Mutating a minibinder against a MarR family regulator

The target is a MarR family DNA-binding transcriptional regulator from Bacillota.

Target sequence: MSTEKTRETLNELLVKLFNYILYIEERNLKAKGISLTMSEVHLLENVRNAKNNNMSSIAANMMITKGTLSVNSVKLIKKGYLEKYKDEGDKRISRIKITDKALDVLAIHDEFHEELIDKAVEGLNPRDAEIFNNSIESILLYFRRLYRNHYIQDDLK

Starting binder sequence: SEEERTGEELLEMLRDFLDNVDINSPDAPREFEEFSRRFARKARGTSSALGVLAQILARLLGFLFSQ

Here is the predicted structure of the unmutated complex.
């Protein structure tokens, strides 16, 4: 198998695996009475994890436009998952934060991903764990570069 | 190397399984279990980067199919 064919196979596997993870988690959330899409769950996660919760900073970290973030936040605010407010010190700054309702969903999300990773690495010896870490770092760098190049080019146009 | 070739073959086995499985089929867990046995035999002793990655991906699939 050529190096190009191996890269293509790996890319297809990662895409399919990612889609299966999203599908299964969304199904699990629905079984618990939570009707959020995985895109909405990931938006809540980004808001929780943001060091700077102003709208522009969150949008930049998510690699989306501020307009897209604003539109998607409206639905989540109406559902009780997000609160939008003006910065107390500078009213020109709009901030968003998650609610307790969102924290409950994110706990389920976090537990699913913890269990997923625990099962994936269960019983790995130190050498295999090192190989895994090196491999995953290379894959993550590739996807970060791909997304950055796409987002940057769209912003210039 | 033989271990890198084996790692590439393991990735191809995973792709082929995912291309053909219907995750919503009641037979999907049994099909994965049968696939998993073939995969484990092929993967025995593999320590290449691709081989380790393939084994980790197979374990992730096992978790997903147990849900």
């Amino acid at each position: 198998m050529s190096t190009e064919k191996t890269r293509e196979t790996l890319n297809e596997l990662l895409v399919k695996l990612f889609n299966y993870i999203l599908y299964i988690e969304e199904r699990n959330l629905k079984a618990k009475g939570i009707s959020l899409t995985m895109s909405e769950v990931h938006l809540l996660e980004n808001v929780r994890n943001a060091k700077n919760n102003n709208m522009s900073s969150i949008a930049a970290n998510m690699m989306i436009t501020k307009g897209t973030l604003s539109v998607n936040s409206v639905k989540l605010i109406k559902k009780g998952y997000l609160e939008k407010y003006k910065d107390e010190g500078d009213k020109r700054i709009s901030r968003i934060k998650i609610t307790d309702k969102a924290l409950d969903v994110l706990a389920i999300h976090d537990e699913f991903h913890e269990e997923l990773i625990d099962k994936a690495v269960e019983g790995l010896n130190p050498r295999d764990a090192e190989i895994f870490n090196n491999s995953i770092e290379s894959i993550l760098l590739y996807f970060r570069r791909l997304y950055r190049n796409h987002y940057i080019q769209d912003d210039l146009k | 190397s033989e271990e890198e070739r084996t790692g590439e073959e393991l990735l191809e086995m995973l792709r082929d399984f995912l291309d053909n499985v219907d995750i919503n089929s009641p037979d999907a867990p049994r099909e994965f279990e049968e696939f998993s046995r073939r995969f484990a035999r092929k993967a025995r002793g593999t320590s290449s980067a691709l081989g380790v990655l393939a084994q980790i991906l197979a374990r992730l699939l096992g978790f997903l199919f147990s849900q």

All structures and binding outcomes here are computed predictions, and none has been checked by experiment.

Q: Binder L11, in helix 1, rests on target L13, and binder L64, in helix 3, lies against target I21, I24 and L116. What does L11M/L64R do?

A: It is strongly disfavored by the calculation, so the starting design remains the incumbent, the best so far. No reliable bound arrangement emerges. Placing arginine's charge among hydrophobic side chains is the likelier problem, though neither mutation is tested alone.

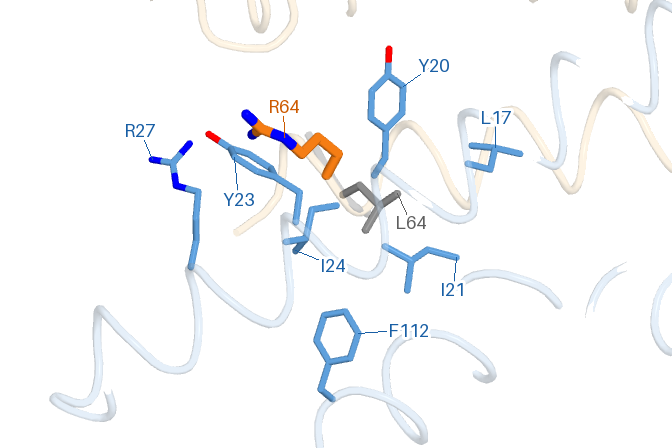
L64R beside target I21 and I24, with the old side chain gray, the new one orange and target residues blue. Each close-up shows one of several predicted models, with close polar atoms joined by dashes; the discussion ignores those that don't recur across predictions.

Q: Binder E12 grazes target M1, K5 and T9, while R59 in helix 3 rests on target A120. How does E12N/R59Y fare?

A: Predicted binding is reduced. N12 stays peripheral, Y59 shifts to target G123, and binder R15 loses its salt bridge to target E12. Either the shift or the lost charge pair could contribute.

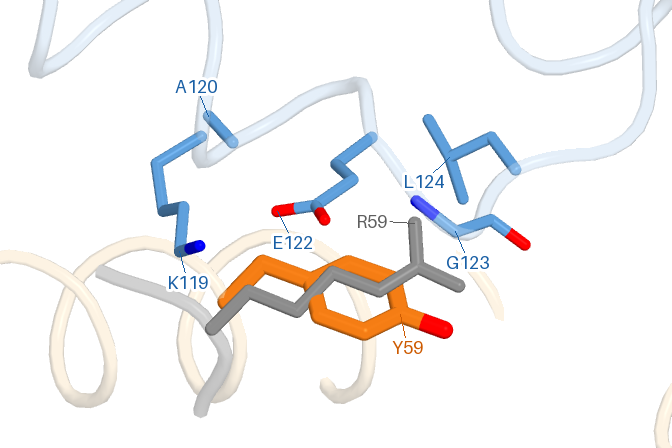
R59Y near target A120, E122 and G123.

Q: Binder loop residue I23 touches target Y20, Y23 and I24, and F63 in helix 3 covers target F112, E115, L116 and K119. What follows from I23F/F63V?

A: The modelled interface deteriorates sharply. F23 retains only target Y20, and V63 only target L116 and K119. Valine is probably too short to replace the ring, while phenylalanine may fit the loop site poorly.

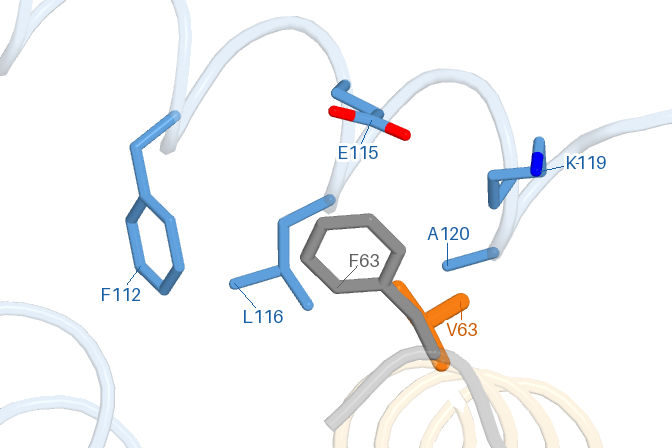
F63V with target F112, E115, L116 and K119.

Q: Binder V52, in helix 3, meets target D128 and I131, and the terminal Q67 meets target I24. What about V52I/Q67D?

A: This variant underperforms badly in silico. I52 only brushes the same partners, and D67 has no lasting contact. A shorter, charged residue may be unable to lie against target I24, though position 52 could share the blame.

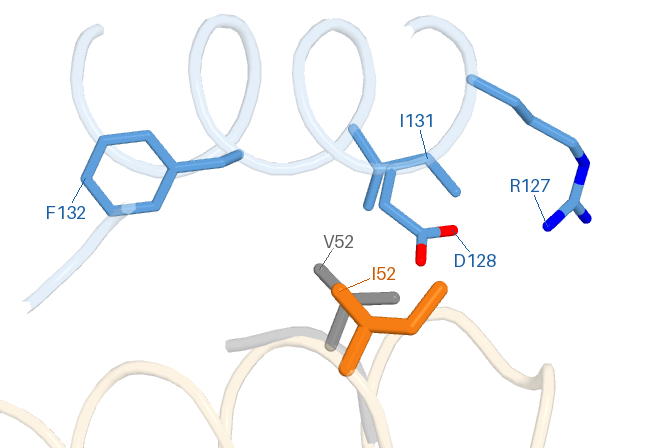
V52I beside target D128 and I131.

Q: Binder L11 and L14 both press against target L13. What is expected of L11E/L14H?

A: The pair is predicted to be highly deleterious. The binder cannot be placed with confidence, plausibly because polar side chains make poor partners for a leucine and are costly to remove from water.

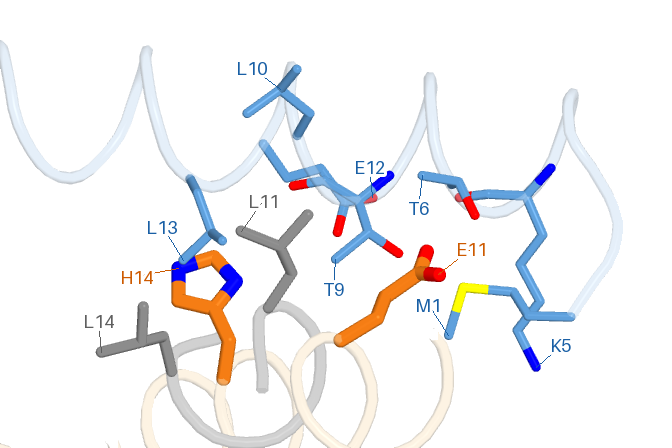
L11E/L14H overlaid on the incumbent's pose, near target T9, L10 and L13.

Q: Binder L14 touches target L13, and F63 spans the target patch around F112 and L116. How does L14I/F63I compare with the incumbent?

A: Predicted binding is greatly reduced, and there is no dependable complex to inspect. Both positions remain hydrophobic, so shape probably matters: isoleucine branches close to the backbone and lacks phenylalanine's broad face.

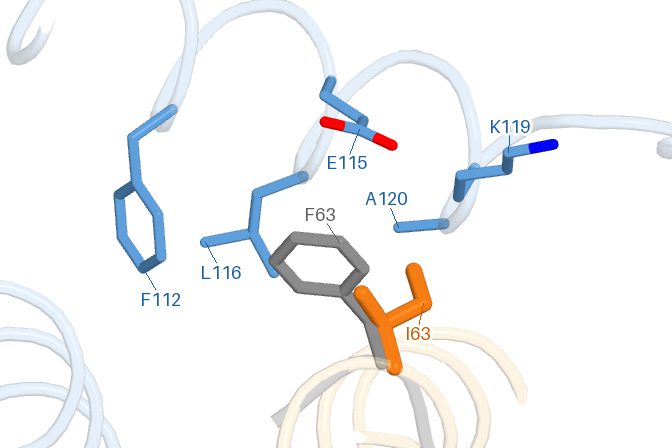
F63I near target F112, L116 and K119.

Q: Binder L18, in helix 1, sits against target K16 and Y20, and V52 against target D128 and I131. What does L18W/V52F bring?

A: It is predicted to be roughly neutral and is not kept. W18 adds target L17, and F52 trades target I131 for L124 and F132. Binder I23, however, loses target Y23 and I24. Both rings seem to fit, with gains perhaps offset by losses.

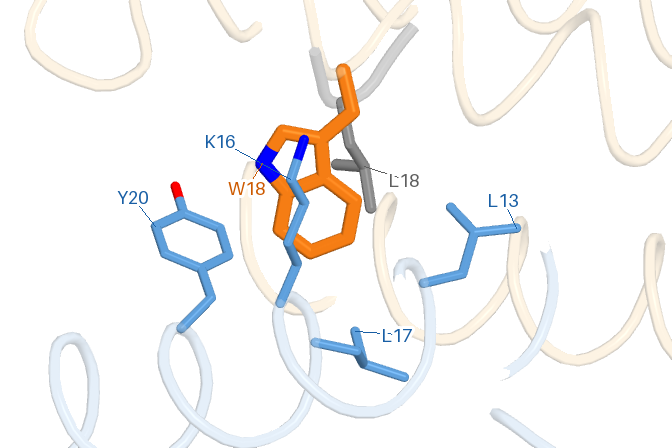
L18W among target K16, L17 and Y20.

Q: Binder E12 lightly touches target M1, K5 and T9, and loop residue N24 hydrogen-bonds to target Y23. What happens with E12I/N24Q?

A: Predicted binding is essentially unchanged, and the incumbent stays. I12 settles on target M1, while Q24 leans on target Y23 without the hydrogen bond. Hydrogen bonds appear elsewhere, to target Y20 and N28, but bring no evident net advantage.

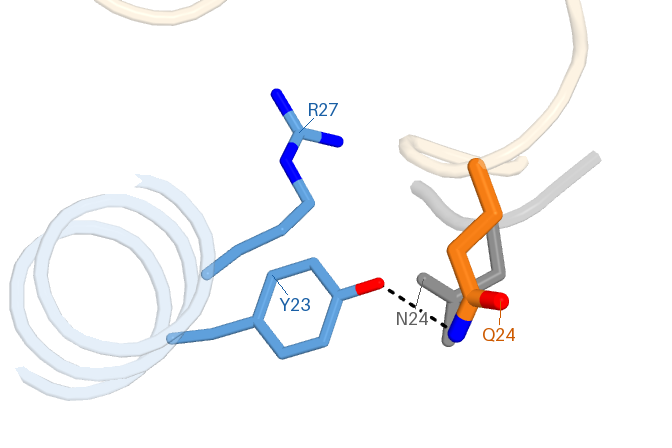
N24Q beside target Y23 and R27.

Q: Binder R59 contacts target A120, and its neighbor L60 contacts target L17, L116 and A120. What is the effect of R59N/L60I?

A: The modelled interface improves, and this variant becomes the incumbent. N59 still rests on target A120 and now hydrogen-bonds to the backbone of target A120 and E122. I60 retains target L116 and A120. A short amide reaching the backbone where the target helix ends is a plausible source of the gain, although L60I may contribute.

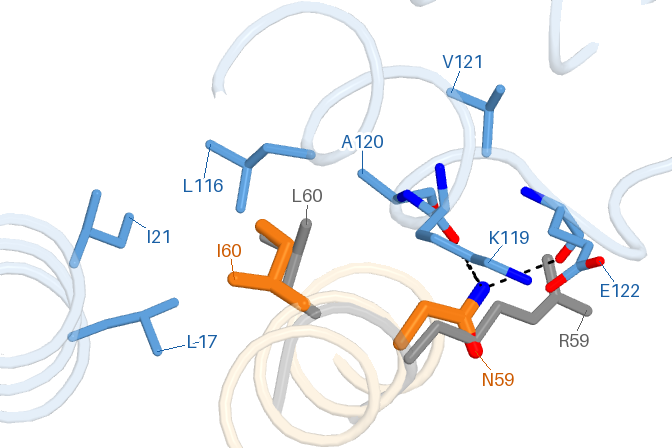
R59N/L60I with target L116, A120 and E122.

Q: Binder N59 bonds to the target backbone at A120 and E122, and L64 now touches target Y20, I21 and I24. How does N59W/L64Q perform?

A: The calculation disfavors it heavily and finds no trustworthy pose. Tryptophan presumably cannot reproduce the amide's hydrogen bonds, and glutamine brings a polar group to a hydrophobic patch.

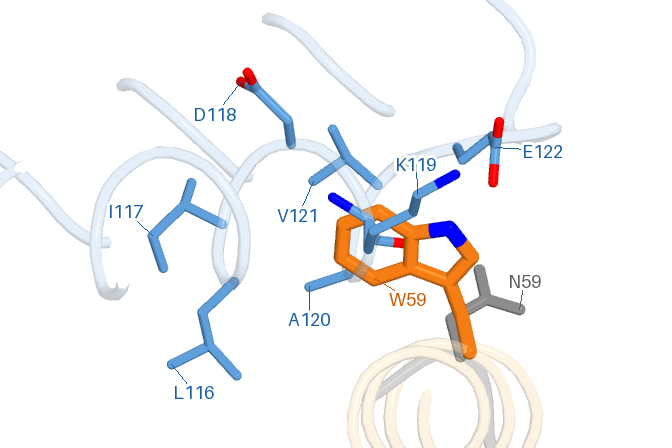
N59W overlaid on the incumbent's pose, near target A120 and E122.

Q: Binder L61, in helix 3, rests on target L17, and F63 on target F112, E115, L116 and K119. What results from L61Y/F63R?

A: It underperforms the incumbent in silico. Y61 hydrogen-bonds to the backbone of target L13 and L17 and also reaches target K16 and Y20. R63 forms a salt bridge with target E115 but gives up target F112. The new polar contacts may not repay the loss of aromatic packing and the cost of shedding water.

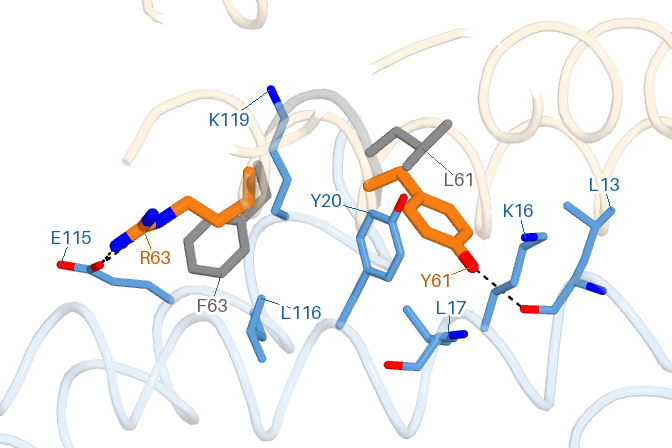
L61Y/F63R near target L13, L17, E115 and L116.

Q: Binder L57, in helix 3, touches target L17, and L64 touches target Y20, I21 and I24. Where does L57W/L64F lead?

A: Predicted binding is markedly reduced. W57 spreads across target L10, L13, L14 and L17, while F64 leaves target Y20 and I21 for Y23, keeping I24. Binder R15, L53 and Q67 also lose packing, which suggests that the larger rings disturb the surrounding fit.

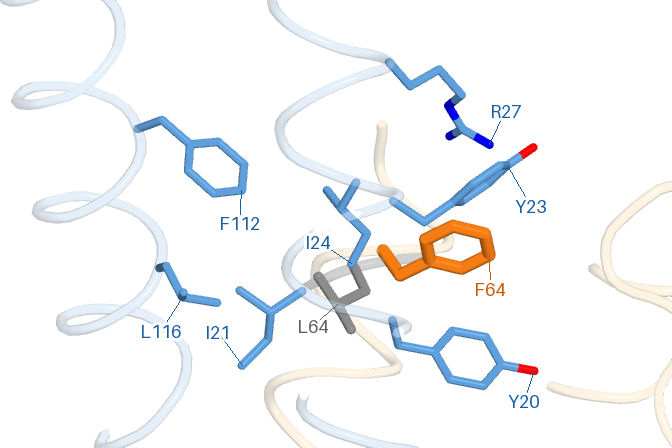
L64F among target Y20, I21, Y23 and I24.

Q: Binder I56, in helix 3, meets target A120, L124 and F132, and N59 bonds to the target backbone. What does I56L/N59A do?

A: It is predicted to be deleterious. L56 loses target L124, and A59 touches target A120 without the hydrogen bonds. Their loss is the likelier cause, though the paired mutations leave this uncertain.

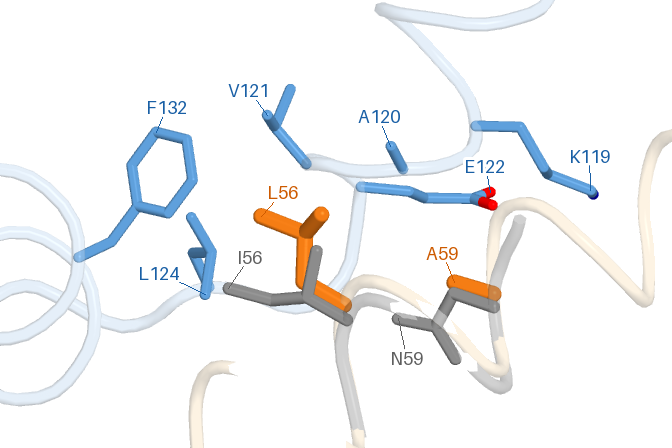
I56L/N59A with target A120, E122, L124 and F132.

Q: Binder N24 hydrogen-bonds to target Y23, and I56 lies against target A120, L124 and F132. How does N24D/I56V fare?

A: It is favored by the calculation, and both mutations pass into the incumbent. D24 keeps the hydrogen bond, packs against target Y23 and adds a salt bridge to target R27, which probably drives the gain. V56 holds target A120 and F132 without L124, so that contact appears dispensable.

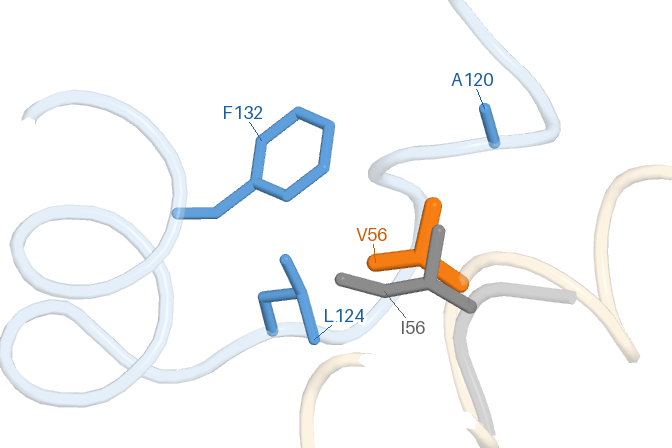
I56V beside target A120, L124 and F132.

Q: Binder M13, in helix 1, has no persistent target contact, while L18 touches target K16 and Y20. What comes of M13E/L18M?

A: The variant performs about the same in silico and is not carried forward. E13 stays out of the interface, and M18 adds target L13 and L17. As with tryptophan here, wider contact brings no clear benefit, suggesting a tolerant position.

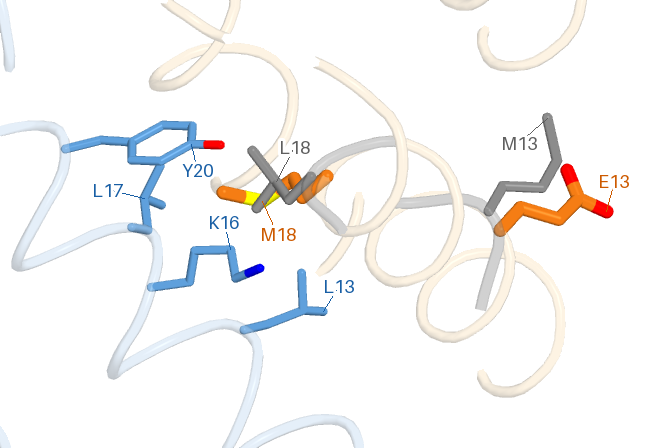
M13E/L18M with target L13, K16, L17 and Y20.

Q: Binder V52 now rests on target D128, and I60 on target L17, I21, L116 and A120. What is predicted for V52N/I60Y?

A: The modelled interface deteriorates severely. N52 only skims target D128, Y60 lacks the contact with target I21, and binder L57 loses target L17. Tyrosine may be too large and polar for this site, and asparagine may weaken helix 3, but the modest contact changes do not fully explain the drop.

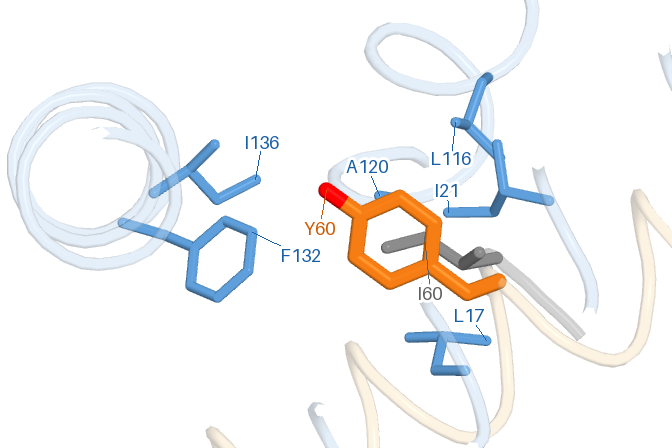
I60Y among target L17, I21, L116 and A120.

The best design overall carries N24D/I56V/R59N/L60I. It far outperforms the start in silico, and its interface is predicted with confidence.

Final binder sequence: SEEERTGEELLEMLRDFLDNVDIDSPDAPREFEEFSRRFARKARGTSSALGVLAQVLANILGFLFSQ

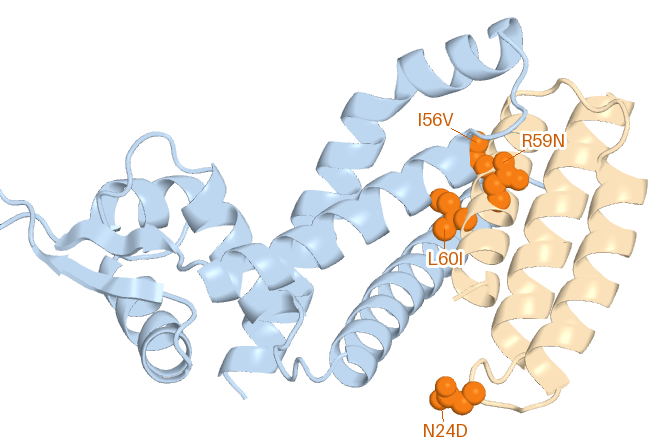
The final complex, with the target pale blue, the binder pale orange and side chains that differ from the start as orange spheres.

The predictions favor a closely fitted hydrophobic face. In helix 1, binder L11 and L14 cover target L13, and L18 meets target K16 and Y20. In helix 3, the aliphatic L53, V56, L57, I60, L61 and L64 cover a target surface that includes L10, L17, I21, I24, L116, A120 and F132. Binder F63 supplies an aromatic ring against target F112 and L116, and binder I23 extends the packing to target Y23.

Around this face, the favored polar residues have specific partners: asparagine at binder position 59 for the target backbone at A120 and E122, and aspartate at binder position 24 for target Y23 and R27. Binder R15 keeps its salt bridge to target E12.

The calculations disfavor variants with polar or charged residues at binder positions 11, 14 and 64, large rings at 23, 57, 59, 60 and 64, or valine, isoleucine or arginine in place of F63. Binder position 18 appears to accept other hydrophobic side chains. Because every variant combines two mutations, these preferences at single positions remain inferences.